# Design review: a minibinder against an Actinomycetes carrier domain-containing protein

The target was a carrier domain-containing protein from Actinomycetes.

Target sequence: MTAPALDDWLAEKIAGYLSVTPESVDRDRSLADYGLDSVYAVTLCGEIEDEFGLVVEPTLAWDHPTVNAMSDHLETLLGSGV

Starting binder sequence: SKEEEELKRKILESLLELTKYGNLSEREAIEIFERIVRDILNGVPIEEIIAMLRKLEEANKDSPEFVRYSQYLLYYTMKFHKAVAEARARNQ

Co-folded model of the target and the binder:
Amino acid sequence: MTAPALDDWLAEKIAGYLSVTPESVDRDRSLADYGLDSVYAVTLCGEIEDEFGLVVEPTLAWDHPTVNAMSDHLETLLGSGV
Amino acid sequence: SKEEEELKRKILESLLELTKYGNLSEREAIEIFERIVRDILNGVPIEEIIAMLRKLEEANKDSPEFVRYSQYLLYYTMKFHKAVAEARARNQ
Repeated sequence: MTAPALDDWLAEKIAGYLSVTPESVDRDRSLADYGLDSVYAVTLCGEIEDEFGLVVEPTLAWDHPTVNAMSDHLETLLGSGV
Repeated sequence: SKEEEELKRKILESLLELTKYGNLSEREAIEIFERIVRDILNGVPIEEIIAMLRKLEEANKDSPEFVRYSQYLLYYTMKFHKAVAEARARNQ
């Protein structure tokens, strides 16, 4: 069960924020360890809202601190509808 | 507008919530709120406002709950700035 490569989309956005390639993003490594700061974390929440129509908590990267954890959470929200 | 007023309320609520978790009094929270709103309405670049919020977060970095709830303050501040900027674009 996959949205259109949600984990790939997240890795691409995070790679852009960090100025690295998406292939170099370890999807199980803490985003804080990569140096993703609060501004980029909050910006990502806005981009998720714009791209997928999901309203997410601003603590998203804090509560789900890896690409894979974030992807799993977002898939749950997509399954909720409404 | 209704959206701008709601976002201001969220900023204030976020600041008052932070007083529970760090070295921030209610008086200081209200002063910071008033400064955020005033600065955004006066066209201060959002980066200067964010820098102030980063200093507040850094001063309380030993409180994980303060840092976590600071994400709400940052988010609503940025949304309010965007809403104000968009409203002004419509009037020009």

All structures and binding effects described here came from computational prediction, and none was measured in a laboratory.

## Step 1: Positions 68 and 82

Binder helix 4 received R to Y at position 68 and K to R at position 82. The design came out ahead in the prediction and became the template for further mutations. R68 had rested against target T59 and W62 and formed a salt bridge with D63. Y68 lay against all of them, hydrogen bonding to T59 and D63. R82 made a salt bridge with target D50, where K82 had lacked a steady partner, and binder I50 gained contact with target V39. Either mutation could have supplied the benefit.

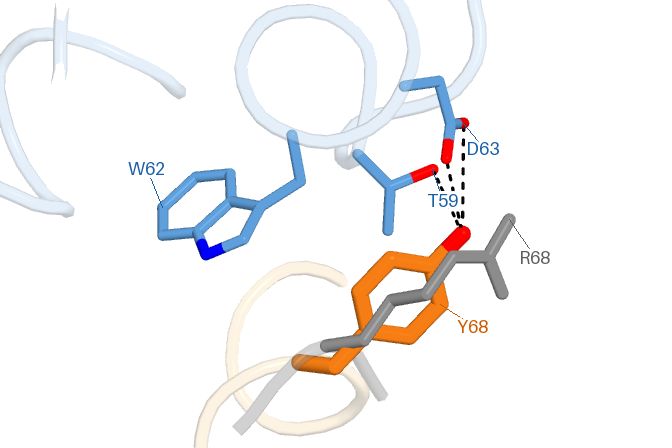
R to Y at position 68 beside target T59, W62 and D63, with the old side chain gray, the new one orange and target residues blue. In every panel, a dashed line is a polar contact in that particular model; the discussion ignores those that don't recur across predictions.

## Step 2: Positions 54 and 68

For R to Q at position 54, in helix 3, with Y to I at position 68, the predicted effect was negative. Neutral Q54 kept arginine's contact with target V39 but lost its salt bridge to D37. I68 only grazed target T59, giving up tyrosine's hydrogen bonds and packing, and binder Q71 lost contact with target P58.

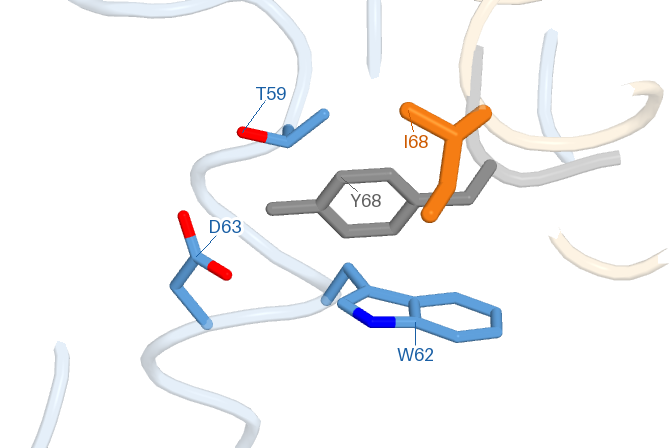
Y to I at position 68, with target T59, W62 and D63.

## Step 3: Positions 72 and 82

Y to H at position 72 and R to H at position 82 came out far behind the template in the prediction. Y72 had hydrogen bonded to target E57 and lain against P58 and T59, while R82 had paired with target D50. The shorter histidines may have fallen short of these partners, but the binder could not be placed reliably enough to tell.

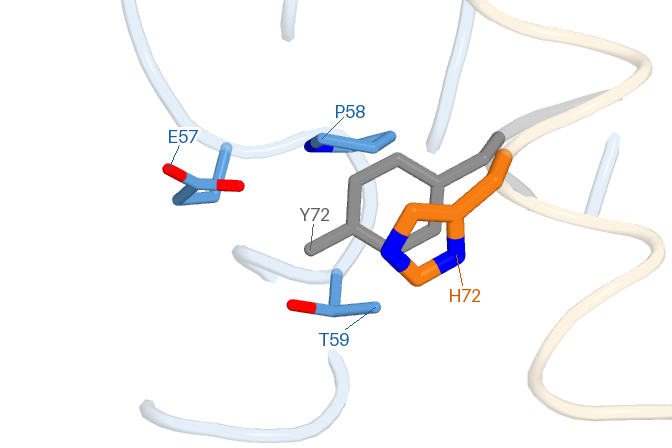
Y to H at position 72, near target E57, P58 and T59.

## Step 4: Positions 68 and 72

Y to F at both positions 68 and 72 was expected to reduce affinity sharply. No dependable binding arrangement emerged. Phenylalanine keeps the ring but lacks the hydroxyl, which suggested that hydrogen bonding mattered, whether from Y68 to target T59 and D63, from Y72 to target E57, or both.

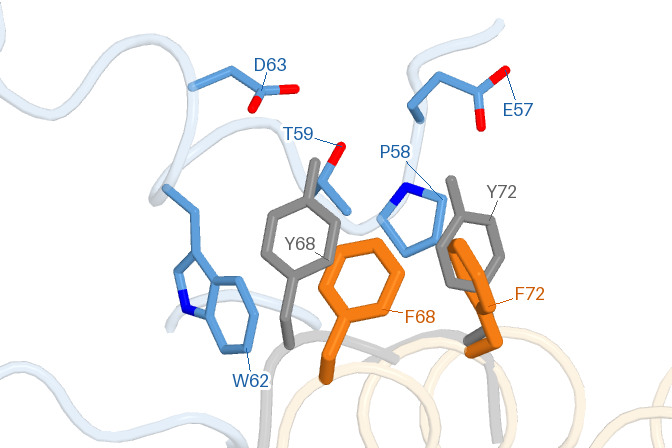
Y to F at positions 68 and 72, with target E57, P58, T59, W62 and D63.

## Step 5: Positions 68 and 78

With Y to M at position 68 and M to F at position 78, the modelled interaction got weaker. F78 settled against target V39 and V42, whereas M78 had only skimmed V42 and T43. M68, however, retained only packing with target T59. The added hydrophobic contact apparently could not offset the loss of tyrosine's interactions.

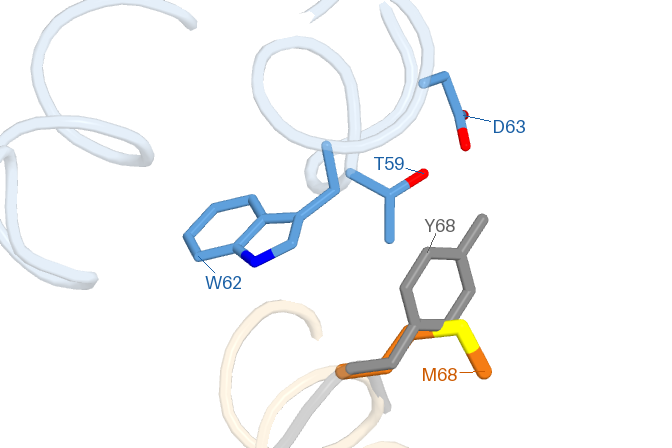
Y to M at position 68, beside target T59, W62 and D63.

## Step 6: Positions 50 and 54

I to T at position 50 and R to H at position 54, both in helix 3, left predicted binding essentially unchanged, and the template was retained. Position 50's contact with target V39 became marginal, H54 lost target D37 and V39, and binder Y68 lost its hydrogen bond to target T59. These interactions therefore seemed to be of secondary importance.

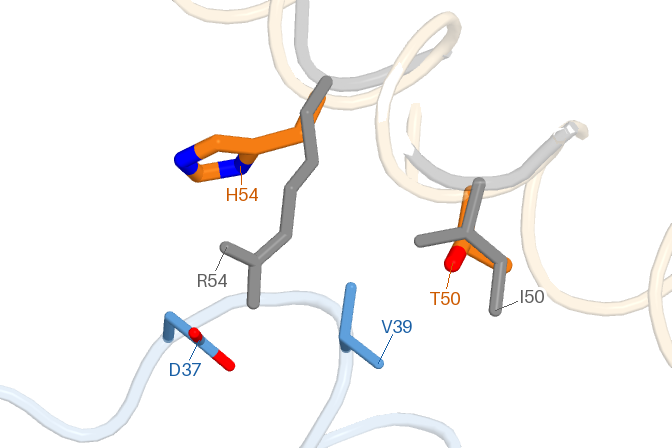
I to T at position 50 and R to H at position 54, with target D37 and V39.

## Step 7: Positions 70 and 71

S to M at position 70 and Q to L at position 71, in helix 4, were expected to enhance affinity, and both entered the template. L71 gave up glutamine's hydrogen bond to target S38, kept its packing with S38, P58, T59 and W62, and added V42. Leucine plausibly suited this largely nonpolar patch better than an amide did, even though binder Y68 lost its hydrogen bond to target T59. Position 70 had no steady target contact before or after, but a contribution from M70 could not be excluded.

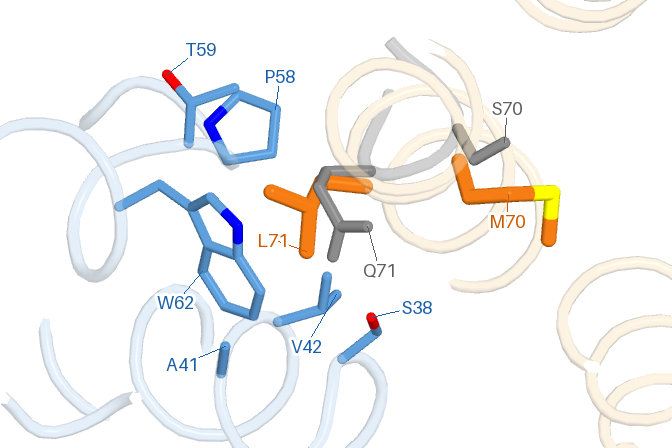
Q to L at position 71 and S to M at position 70, with target S38, V42, P58, T59 and W62.

## Step 8: Positions 68 and 82

Y to R at position 68 and R to K at position 82 restored the starting residues there, and the predicted effect was negative. K82 preserved the salt bridge to target D50. R68 formed one with target D63 and still touched T59, but lacked tyrosine's contact with W62. Charge pairing at 68 seemed a poor trade for the aromatic ring, although the lysine may also have contributed.

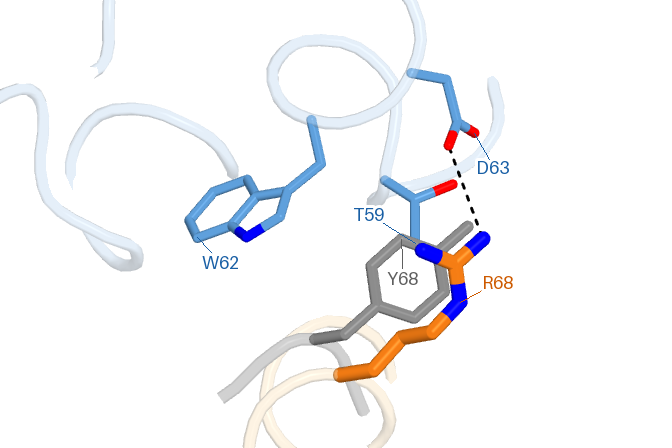
Y to R at position 68, near target T59, W62 and D63.

## Step 9: Positions 67 and 71

After V to W at position 67 and L to Y at position 71, the modelled interaction got much weaker. V67 had lightly brushed target S38 and W62, both of which also bordered binder L71. The larger rings may have overcrowded this space, but the binder's placement was too uncertain to show new contacts.

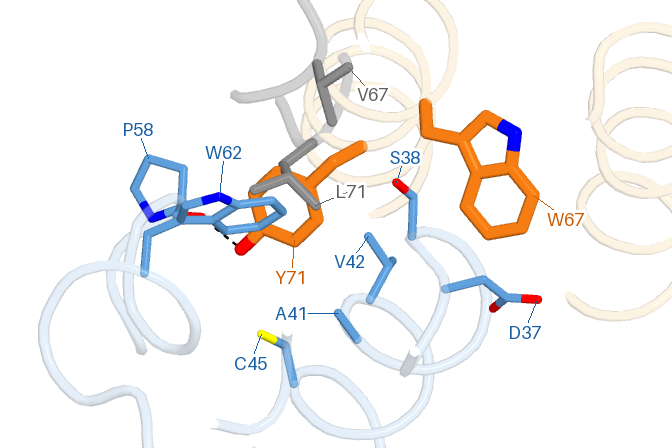
V to W at position 67 and L to Y at position 71, with target S38, V42, P58 and W62.

## Step 10: Positions 68 and 71

Pairing Y to F at position 68 with L to I at position 71 had a strongly negative predicted effect. F68 lost the hydrogen bond to target D63 and all steady packing. I71 held target P58 and W62 but lost S38, V42 and T59. The hydroxyl may have anchored the ring, and isoleucine's branch near the backbone may have fitted the patch poorly.

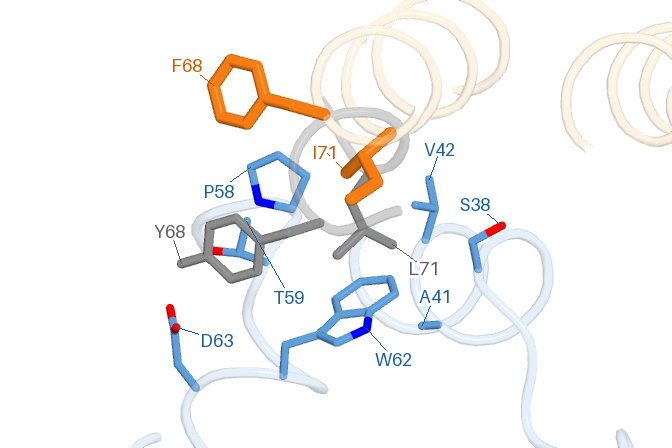
Y to F at position 68 and L to I at position 71, with target S38, V42, P58, T59, W62 and D63.

## Step 11: Positions 71 and 72

The design with L to M at position 71 and Y to H at position 72 came out far behind in the prediction. M71 lost leucine's contacts with target S38 and P58. H72 kept target P58 but lost T59 and the hydrogen bond to E57. Binder Y68 also stopped hydrogen bonding to target D63, suggesting that the disturbance spread along helix 4.

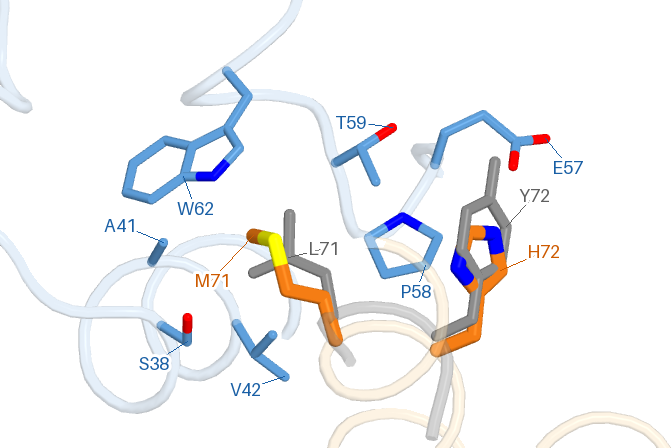
L to M at position 71 and Y to H at position 72, with target S38, E57, P58 and T59.

## Step 12: Positions 57 and 68

E to A at position 57, in helix 3, and Y to L at position 68 were expected to reduce affinity greatly. Alanine removed binder E57's hydrogen bond to target S38, and L68 kept only a glancing contact with target T59. Although unchanged, binder L71 lost target V42, P58 and T59, so its packing probably depended on support from one or both mutated positions.

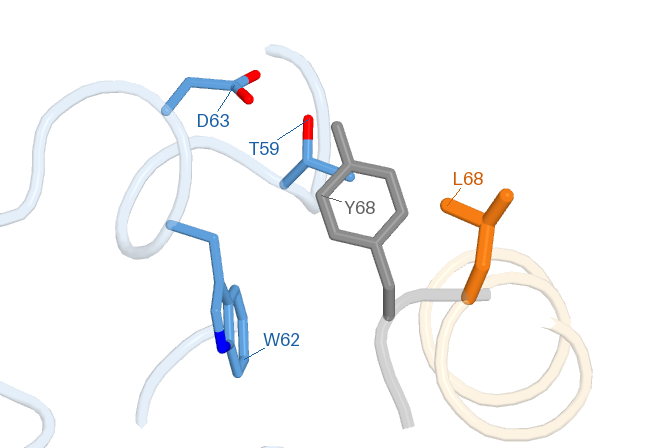
Y to L at position 68, beside target T59, W62 and D63.

## Step 13: Positions 68 and 71

Y to R at position 68 with L to D at position 71 made the modelled interaction much weaker. R68 again paired with target D63 and missed W62. D71 hydrogen bonded to target S38 and W62 and touched V42 and P58, but lost T59. The new bonds probably did not repay the cost of stripping water from a carboxylate in a largely nonpolar site.

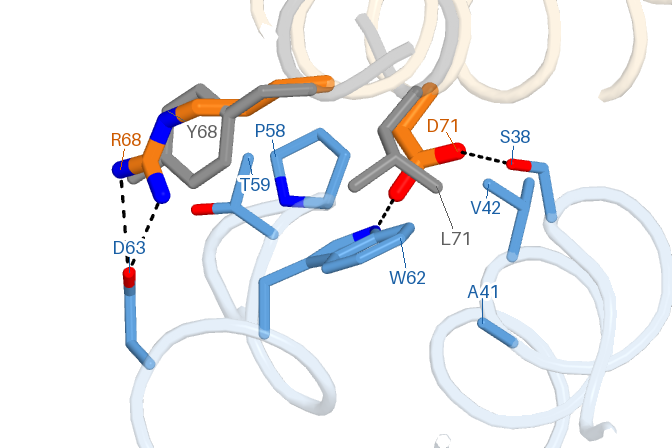
Y to R at position 68 and L to D at position 71, with target S38, V42, P58, W62 and D63.

## Step 14: Positions 50 and 71

I to S at position 50 and L to M at position 71 came out behind the template in the prediction. S50 still touched target V39, M71 reached the same target residues as leucine, and binder V67 gained packing with target W62. The contacts did not explain the decline.

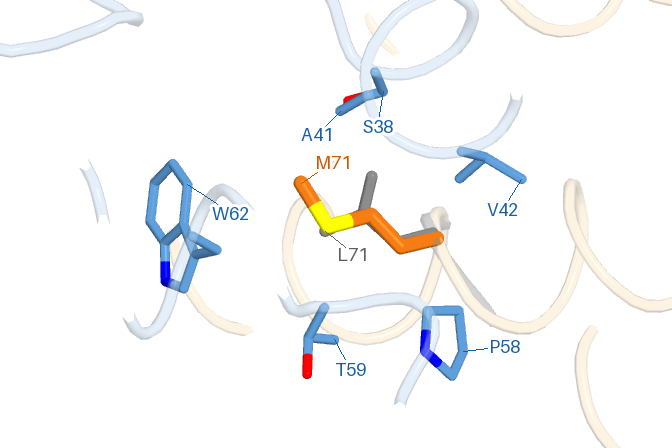
L to M at position 71, among target S38, V42, P58, T59 and W62.

## Step 15: Positions 68 and 71

When Y to R at position 68 accompanied L to M at position 71, the predicted effect was negative. R68 formed its salt bridge to target D63 without reaching W62, and M71 lost target P58. The drop was smaller than in step 13, which differed only at position 71, consistent with a preference there for a nonpolar side chain over an acidic one.

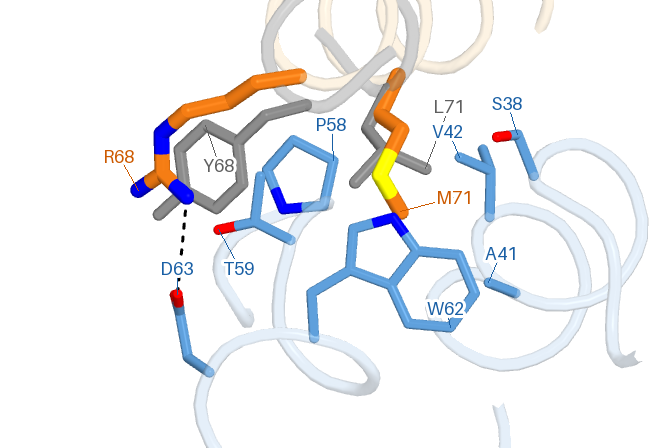
Y to R at position 68 and L to M at position 71, with target P58, T59, W62 and D63.

## Step 16: Positions 57 and 79

E to D at position 57 and K to Y at position 79 were expected to reduce affinity markedly. The shorter D57 lost the hydrogen bond to target S38. On helix 4, Y79 replaced lysine's salt bridge to target E49 with a hydrogen bond and packing. Binder Y68 also lost target W62, and binder L71 lost target V42. Reduced reach, lost charge or both may have unseated the helix.

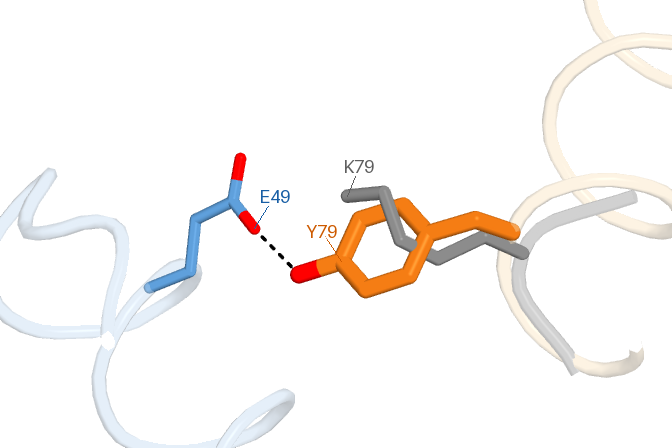
K to Y at position 79, beside target E49.

## Step 17: Positions 17 and 41

With E to I at position 17, in helix 1, and L to E at position 41, in helix 2, the modelled interaction got stronger, and both mutations joined the template. Neither position made steady contact with the target before or after, so the contacts offered no explanation. An indirect effect through the binder's fold was possible.

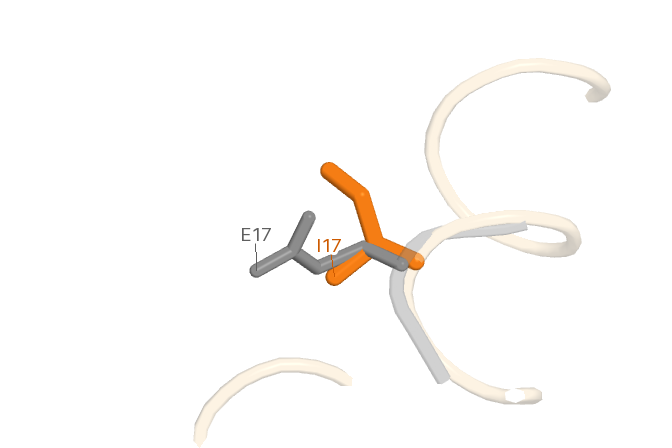
E to I at position 17, with no target residue close enough to be drawn.

## Step 18: Positions 50 and 57

I to V at position 50 and E to M at position 57 came out behind in the prediction. V50 preserved contact with target V39. M57 lay against target S38 without glutamate's hydrogen bond, and binder M78 lost the packing it had made with target V42 in the template. The missing bond was a plausible cause, although position 57 was never changed alone.

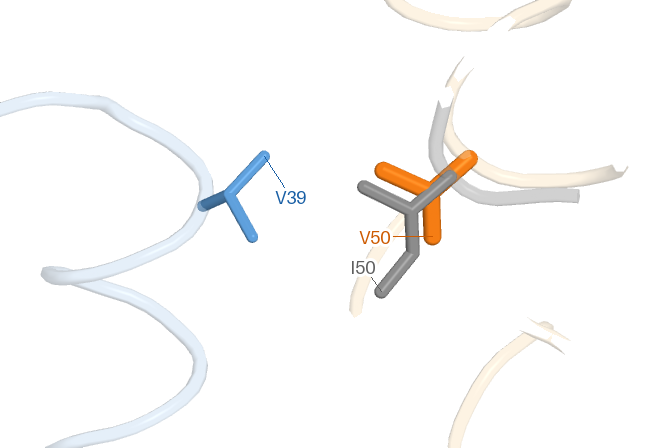
I to V at position 50, next to target V39.

## The final design and what the target favored

The best design was the template from step 17, which came out far ahead of the start in the prediction and had a confidently modelled interface. It carried I17, E41, Y68, M70, L71 and R82 from steps 1, 7 and 17.

Final binder sequence: SKEEEELKRKILESLLILTKYGNLSEREAIEIFERIVRDIENGVPIEEIIAMLRKLEEANKDSPEFVYYMLYLLYYTMKFHRAVAEARARNQ

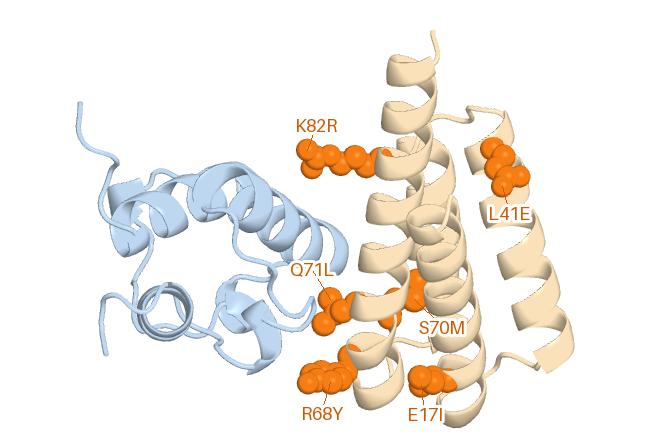
The final complex, with the target pale blue, the binder pale orange and side chains that differ from the start as orange spheres.

The predictions favored an interface centered on binder helix 4, with leucine at 71 against target S38, V42, P58, T59 and W62. Tyrosines at 68 and 72 flanked it, combining ring packing with hydrogen bonds to target D63 and E57, respectively. Binder L74, Y75 and M78 extended the nonpolar surface around target V42, although 74 and 75 were never varied.

Around this core, the predictions favored glutamate at binder position 57 to reach target S38, and positive side chains at 79 and 82 to meet target E49 and D50. Binder I50 and R54 appeared more tolerant of change.

Because mutations came in pairs, most single-position preferences remained inferences. The predictions argued against replacing the tyrosines at 68 and 72, even with phenylalanine, and against aspartate, tyrosine, isoleucine or methionine at 71. They also disfavored designs that shortened or removed the acidic side chain at binder position 57 or gave up the positive charge at 79.